# Nanobody design against a Gigaspora kinase-like domain

A glutamate flanked by two glycines stands out at this site on the target, a kinase-like domain-containing protein from Gigaspora. Its loop carries both acidic and basic side chains and adjoins a partly hydrophobic helix. The binder is a 124-residue nanobody, numbered sequentially rather than by an antibody scheme. All structures and binding effects here are computed predictions, not measurements.

Target: MVLQFAKDTDLRSYLKKKQKKGLYKISWSEIIKLAGEITHGLKYLHDKKIIHRDLHSKNILIDDGNALIADFGMSKYLNESATLSPGGVTGLAYTDPRCFQRIKPDEKSDVYSLGLLFWELTSGIPPFSNLYVAAIISEVLKGEGEKIIENTPLEYVSLYSKCWSSNSADRPTLNEILYELEKLSTQISIEHITNKLVKNSYSYEESENCWFI

Starting nanobody: QVQLQESGGGLVQAGGSLRLSCAASGRNINFARMGWFRQAPGKEREFVAAVNLFTGSTYYADSVKGRFTISRDNAKNTVFLQMNSLKPEDTAVYYCAGSQRVGISKDPEDYDYWGKGTQVTVSS

Modelled complex:
Amino acid sequence: MVLQFAKDTDLRSYLKKKQKKGLYKISWSEIIKLAGEITHGLKYLHDKKIIHRDLHSKNILIDDGNALIADFGMSKYLNESATLSPGGVTGLAYTDPRCFQRIKPDEKSDVYSLGLLFWELTSGIPPFSNLYVAAIISEVLKGEGEKIIENTPLEYVSLYSKCWSSNSADRPTLNEILYELEKLSTQISIEHITNKLVKNSYSYEESENCWFI
Amino acid sequence: QVQLQESGGGLVQAGGSLRLSCAASGRNINFARMGWFRQAPGKEREFVAAVNLFTGSTYYADSVKGRFTISRDNAKNTVFLQMNSLKPEDTAVYYCAGSQRVGISKDPEDYDYWGKGTQVTVSS
């Protein structure tokens, strides 16, 4: 009985379950499905004039393989402005840099966060997960993002890169995002994306063989 | 291995123009941004220009805005730097740089791949 009620998991935990012996693997069809479901959920909120303000992988529930946006971020968002709680720290990597510059969040702020979620689907790990809080804020403020995961379709990289645009006017609308996701689902035939997880910072340079990856 | 190769450097009179190019070769690596840095004798390497290879957004150092134009050919992982209205203070070794990070940086430490450099000399 109780085990049945514990089946809802968040996206972060769901992606972590796809890691085996340091290798993350996910099907392309599952990436597109999850990305579409999150985007549709966000569109529903925006059509109701609700800005989520704390969108990140712990606020996406996975129920029987389907993604749902959780409402819990609203209360955490109000508290986040005053403290660096565990939930607030988790959301920092997804936060529109304008919000650190005292610009009120808007619908494009959620689009920024959505772009980081799209990258996370390819990587299996949270953005900037190897950095301290202060370093995360620094990377976000200067406009940095994350490294492309090898073999990610370039049109998908272009989509989430636009979501991260420093100029919020250059960020796509949710309808544009849904249109691009549909094109990707029908035009791209790769089966899986994988990510080899590394425990220390960049080991590409320190390994005599990292240059060939 | 990934290699970046600059070309197009040389000697030019003040007021003249040069076009630098940088081609990436080697393993299948997709850069998310490429840029140009320069280093004059006795000075630190400084940012010149960069382009996001997915959005096309470009960024310039203040000292070159309006005179230099960065452009790209994504099919070949190639970037160009058109340098117009050259001044003697533009004299430097120009380095091409690349990163797989999807974002913006003027900091040389945020670029993981570097060319050997090409000399640009602007005579007065």

Each design mutates the current lead, initially the starting nanobody, and is compared with it.

## CDR3 and the target loop

D112E, late in CDR3, is predicted to be tolerated, and the lead is unchanged. D112 forms a salt bridge with target K147, whereas the longer glutamate only grazes that lysine. This pairing therefore seems to contribute little.

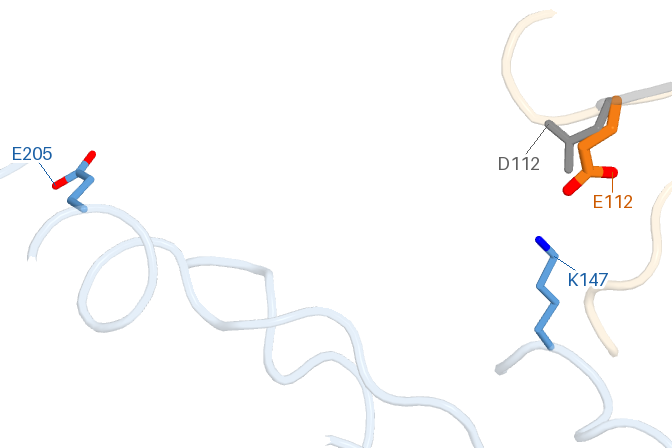
D112E beside target K147 and E205, with the old side chain gray, the new one orange and target residues blue. Each close-up shows one of several predicted models, with close polar atoms joined by dashes; the discussion ignores those that don't recur across predictions.

G103R, in the middle of CDR3, is far inferior by the score. The glycine lies lightly against target G143, E144 and G145, and with arginine there is no reliable binding pose. Despite the nearby acid, there may be no room for a large side chain.

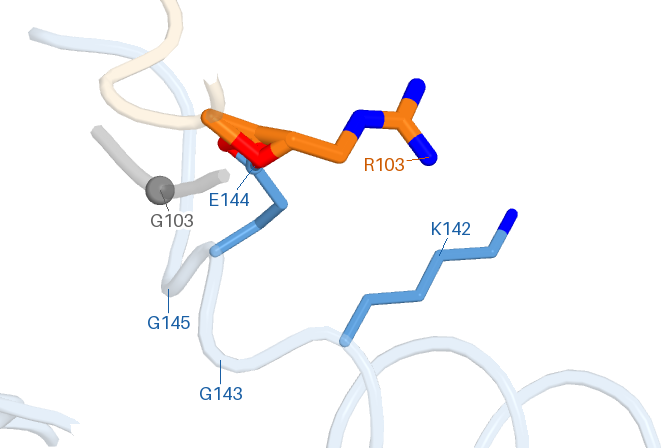
G103R with target K142, G143, E144 and G145.

## CDR1

With R27K, the modelled interaction is essentially unchanged, so the lead stays. Neither arginine nor lysine makes a persistent contact with the target, and the swap preserves a long, positively charged side chain.

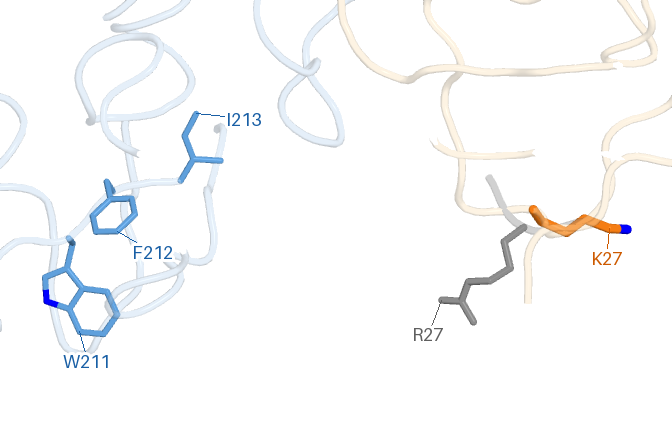
R27K with target W211, F212 and I213.

R27I greatly underperforms in silico. The complex can no longer be modelled with confidence, although R27 has no stable contact to lose. The contacts do not explain this, but comparison with lysine suggests that charge or flexibility matters here.

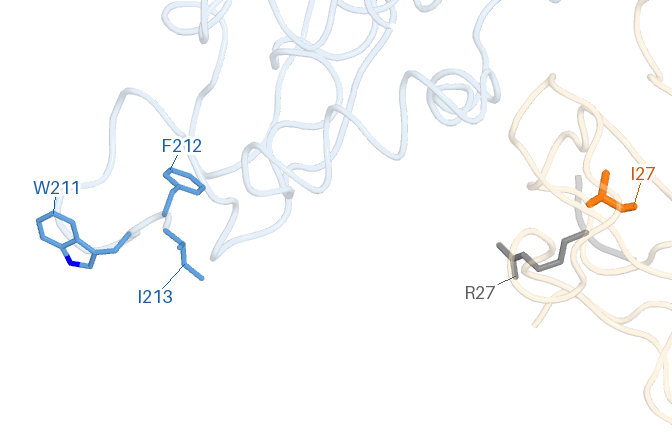
R27I with target W211, F212 and I213.

R33I is predicted to be severely damaging. R33 forms a salt bridge with target E144, the glutamate between the glycines, and the isoleucine variant has no dependable pose. A hydrocarbon side chain cannot replace that charge pairing, which probably helps anchor the nanobody.

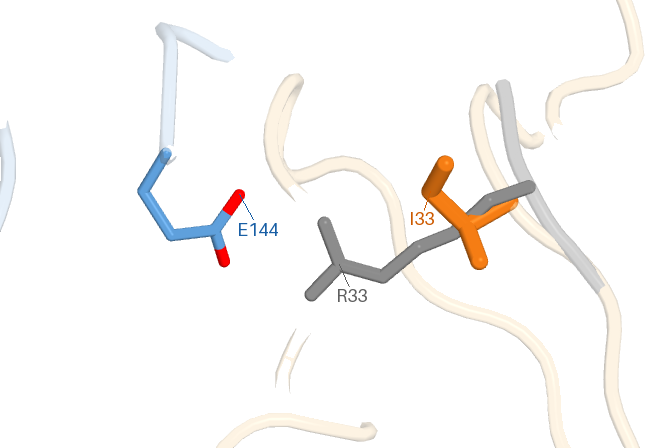
R33I near target E144, with the variant overlaid on the earlier design's pose.

## CDR3 along the target backbone

The modelled interface deteriorates sharply with V102M. V102 makes backbone-to-backbone hydrogen bonds with target G145 and E146, while its side chain rests against I148, S161 and W164. Methionine yields no trustworthy pose. It is hydrophobic too, but its greater length may prevent the two backbones from meeting.

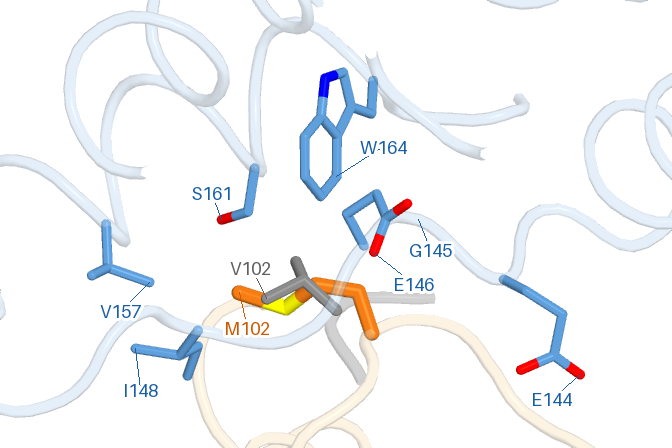
V102M among target E144, G145, E146, I148, V157, S161 and W164.

I104E makes the modelled interaction stronger and becomes the current lead. Isoleucine offers only a backbone hydrogen bond to target G143. Glutamate keeps it and adds hydrogen bonds to both the side chain and backbone of target S166, suggesting that this polar edge suits an acceptor.

Elsewhere, binder N52 gains a hydrogen bond to S161, the backbone of F54 gains one to S158, and V102 now touches Y160. Some of the benefit may thus come from better seating overall.

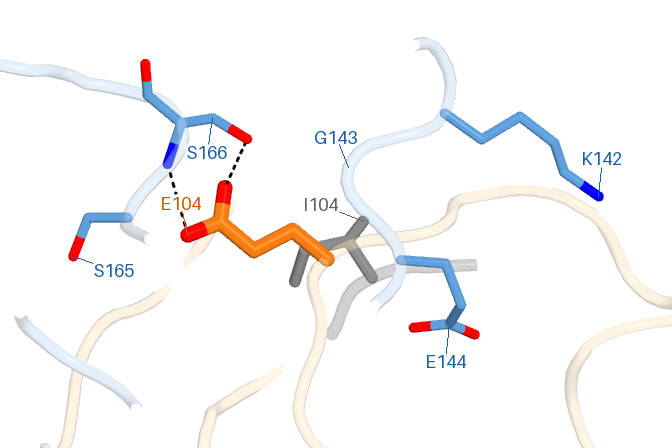
I104E with target K142, G143, E144, S165 and S166.

## CDR1, CDR2 and the target helix

I29V, in CDR1, is about level with the current lead by the score and is not carried forward. Neither residue contacts the target consistently, so removing one carbon from this branched side chain appears to matter little.

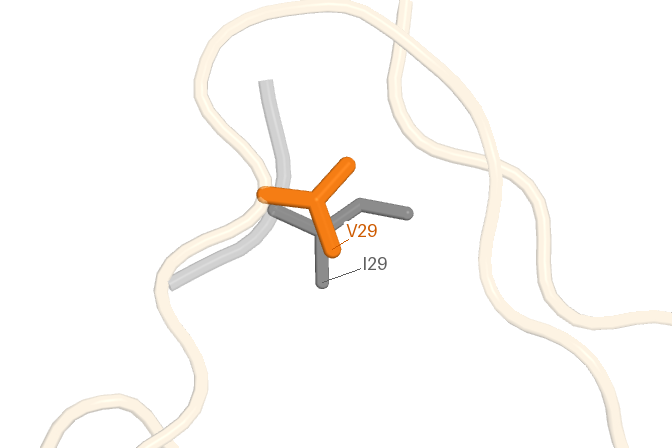
I29V, with no target residue near enough to be drawn.

F54M, in CDR2, outperforms the current lead in silico and replaces it, giving I104E/F54M. Phenylalanine lies against target I148, L154, V157 and S158. Methionine retains the packing on I148 and V157 and the backbone hydrogen bond to S158, while neighbouring binder T55 picks up contact with S161. A flexible hydrophobic chain may fit this patch better than a rigid ring, even though it covers fewer residues.

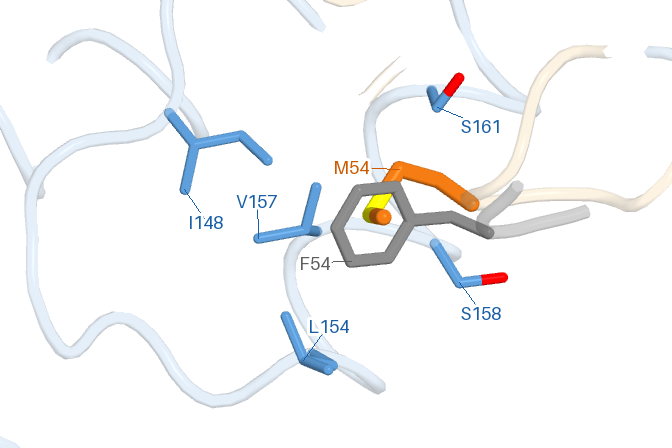
F54M with target I148, L154, V157, S158 and S161.

## Around the target's glutamate and isoleucine

E104I, which restores the original CDR3 residue while keeping M54, makes the modelled interaction much weaker. The backbone bond to target G143 survives, but isoleucine cannot keep the hydrogen bond to S166. Binder N52 also loses its bond to S161, and S105 and D110 no longer rest on E144. This supports the idea that E104 helps position the wider interface.

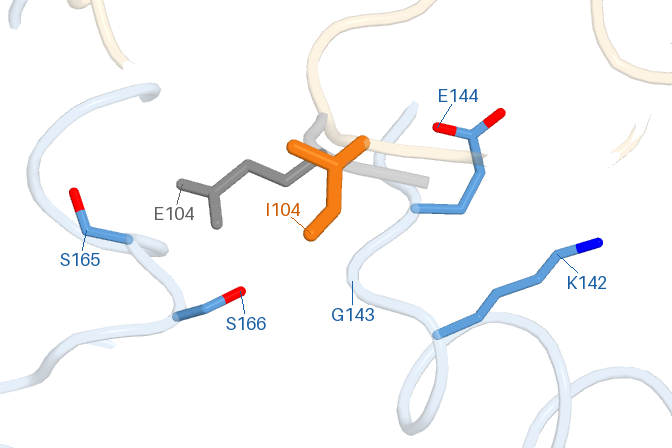
E104I with target K142, G143, E144, S165 and S166.

S105R, one step further along CDR3, is predicted to be highly damaging. The small serine sits against target E144, and arginine leaves the pose uncertain. Its charge could complement the glutamate, but its bulk may crowd a residue already engaged by binder R33 and R101.

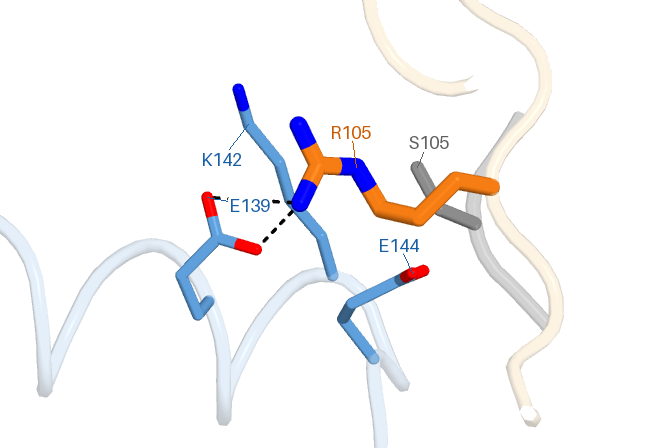
S105R near target E139, K142 and E144.

S105L is also far inferior by the score. Replacing the serine that touches E144 again leaves no convincing pose. Since a charged and a hydrophobic replacement fare alike, size is a plausible common cause, though loss of the hydroxyl could also matter.

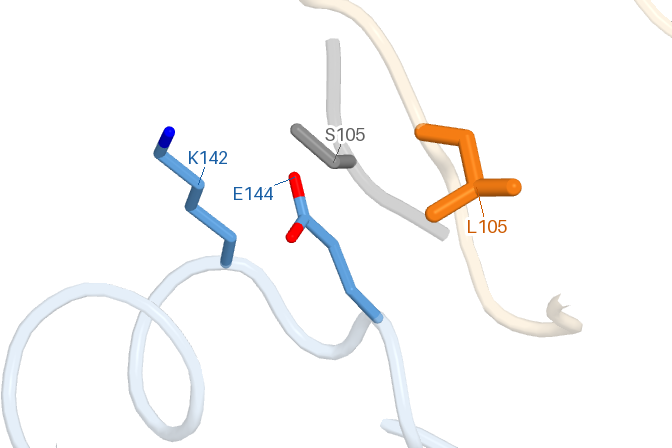
S105L near target K142 and E144.

With A32F, in CDR1, the modelled interface deteriorates greatly. Alanine touches only target I148, while phenylalanine also reaches V157 and S161. However, binder M54 trades its contact with V157 for L154 and loses its backbone bond to S158, and N52 loses its bond to S161. The ring appears to gain its contacts by displacing CDR2 from the helix.

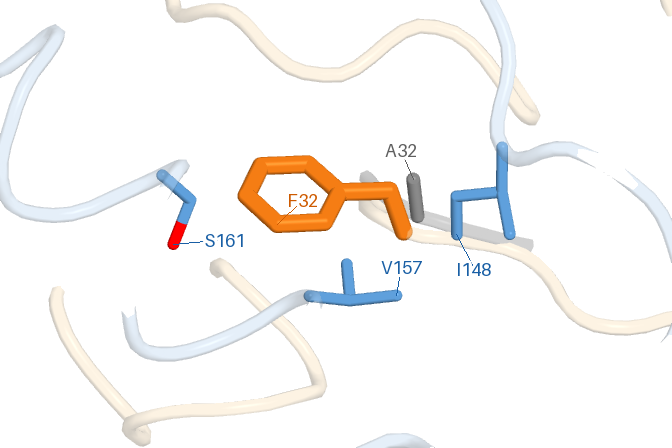
A32F with target I148, V157 and S161.

G103D underperforms heavily in silico. In the current lead, this CDR3 glycine brushes target G143, E144, G145 and W164, and with aspartate no pose is well supported. Even a short side chain may be too much here, and this one also brings negative charge near an acidic loop.

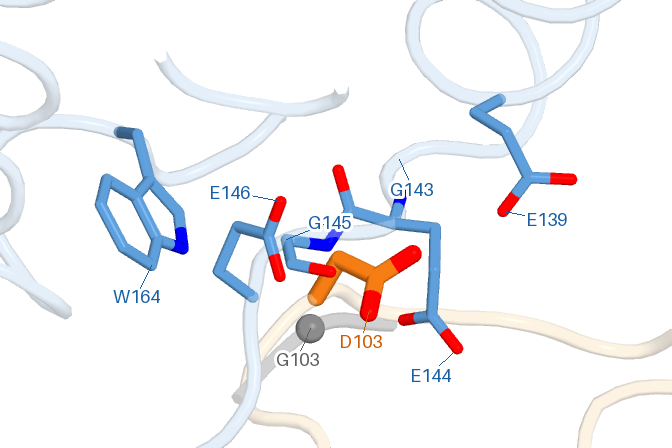
G103D near target E139, G143, E144, G145, E146 and W164, with the variant overlaid on the earlier design's pose.

G103H likewise makes the modelled interaction far weaker, with no reliable pose in place of glycine's close approach to the loop. Arginine, aspartate and histidine differ widely in chemistry, so their shared result points to a need for glycine's small size or backbone freedom.

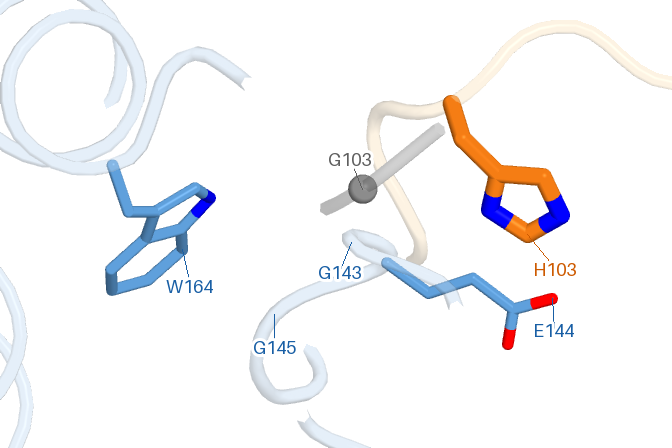
G103H with target G143, E144, G145 and W164.

R101P, in CDR3, is predicted to be very damaging. R101 forms salt bridges with target E139 and E144, lies against E144, E146 and K147, and hydrogen-bonds to the backbone of G145. The proline variant cannot be placed with confidence. Proline removes the charge and reach behind these contacts, and may also distort the backbone next to V102.

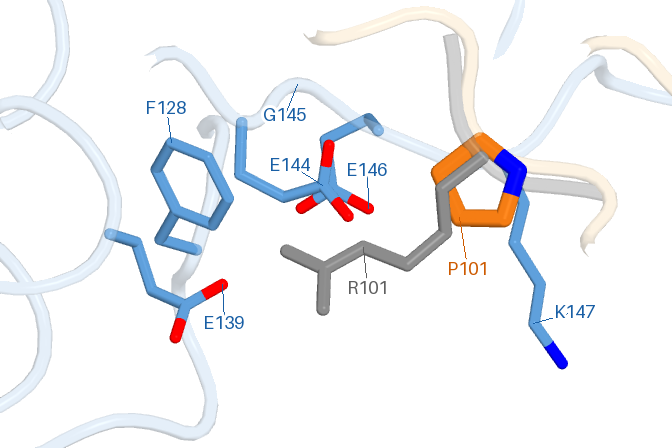
R101P near target F128, E139, E144, G145, E146 and K147, with the variant overlaid on the earlier design's pose.

## The resulting interface

The best design overall is I104E/F54M. It is far superior to the starting nanobody by the score, and its interface is predicted with confidence.

Final nanobody: QVQLQESGGGLVQAGGSLRLSCAASGRNINFARMGWFRQAPGKEREFVAAVNLMTGSTYYADSVKGRFTISRDNAKNTVFLQMNSLKPEDTAVYYCAGSQRVGESKDPEDYDYWGKGTQVTVSS

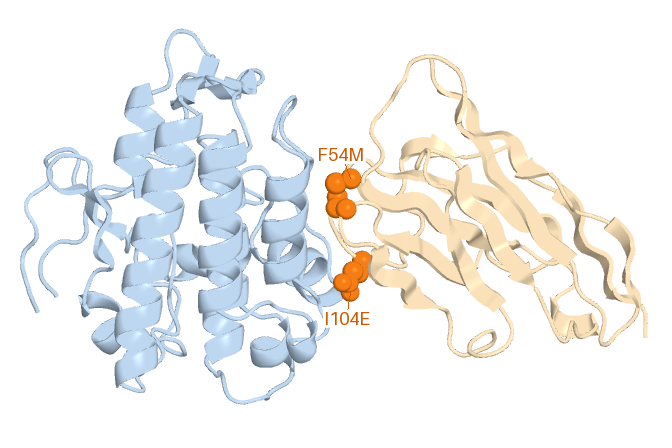
The whole final complex, with the target pale blue, the binder pale orange and side chains that differ from the start as orange spheres.

## What this target wants

The predictions favor arginines at binder positions 33 and 101, both pairing with target E144 and the latter also with E139. They favor a CDR3 that hydrogen-bonds directly to the target loop's backbone, with compact valine at 102, glycine at 103, glutamate at 104 reaching S166, and small serine at 105. Binder D107 and D110 pair with target K142 in the final model, though neither is tested by mutation.

At the hydrophobic patch around target I148 and V157, the predictions favor flexible methionine at 54 and small alanine at 32, with binder N52 hydrogen-bonding to S161. Conservative swaps at 27, 29 and 112 make little predicted difference.

The changes to avoid, on these predictions, are added bulk at 32, 102, 103 or 105, isoleucine at 27 or 104, and loss of either anchoring arginine. Extra contacts at one position are a poor trade when they disturb the hydrogen bonds around it.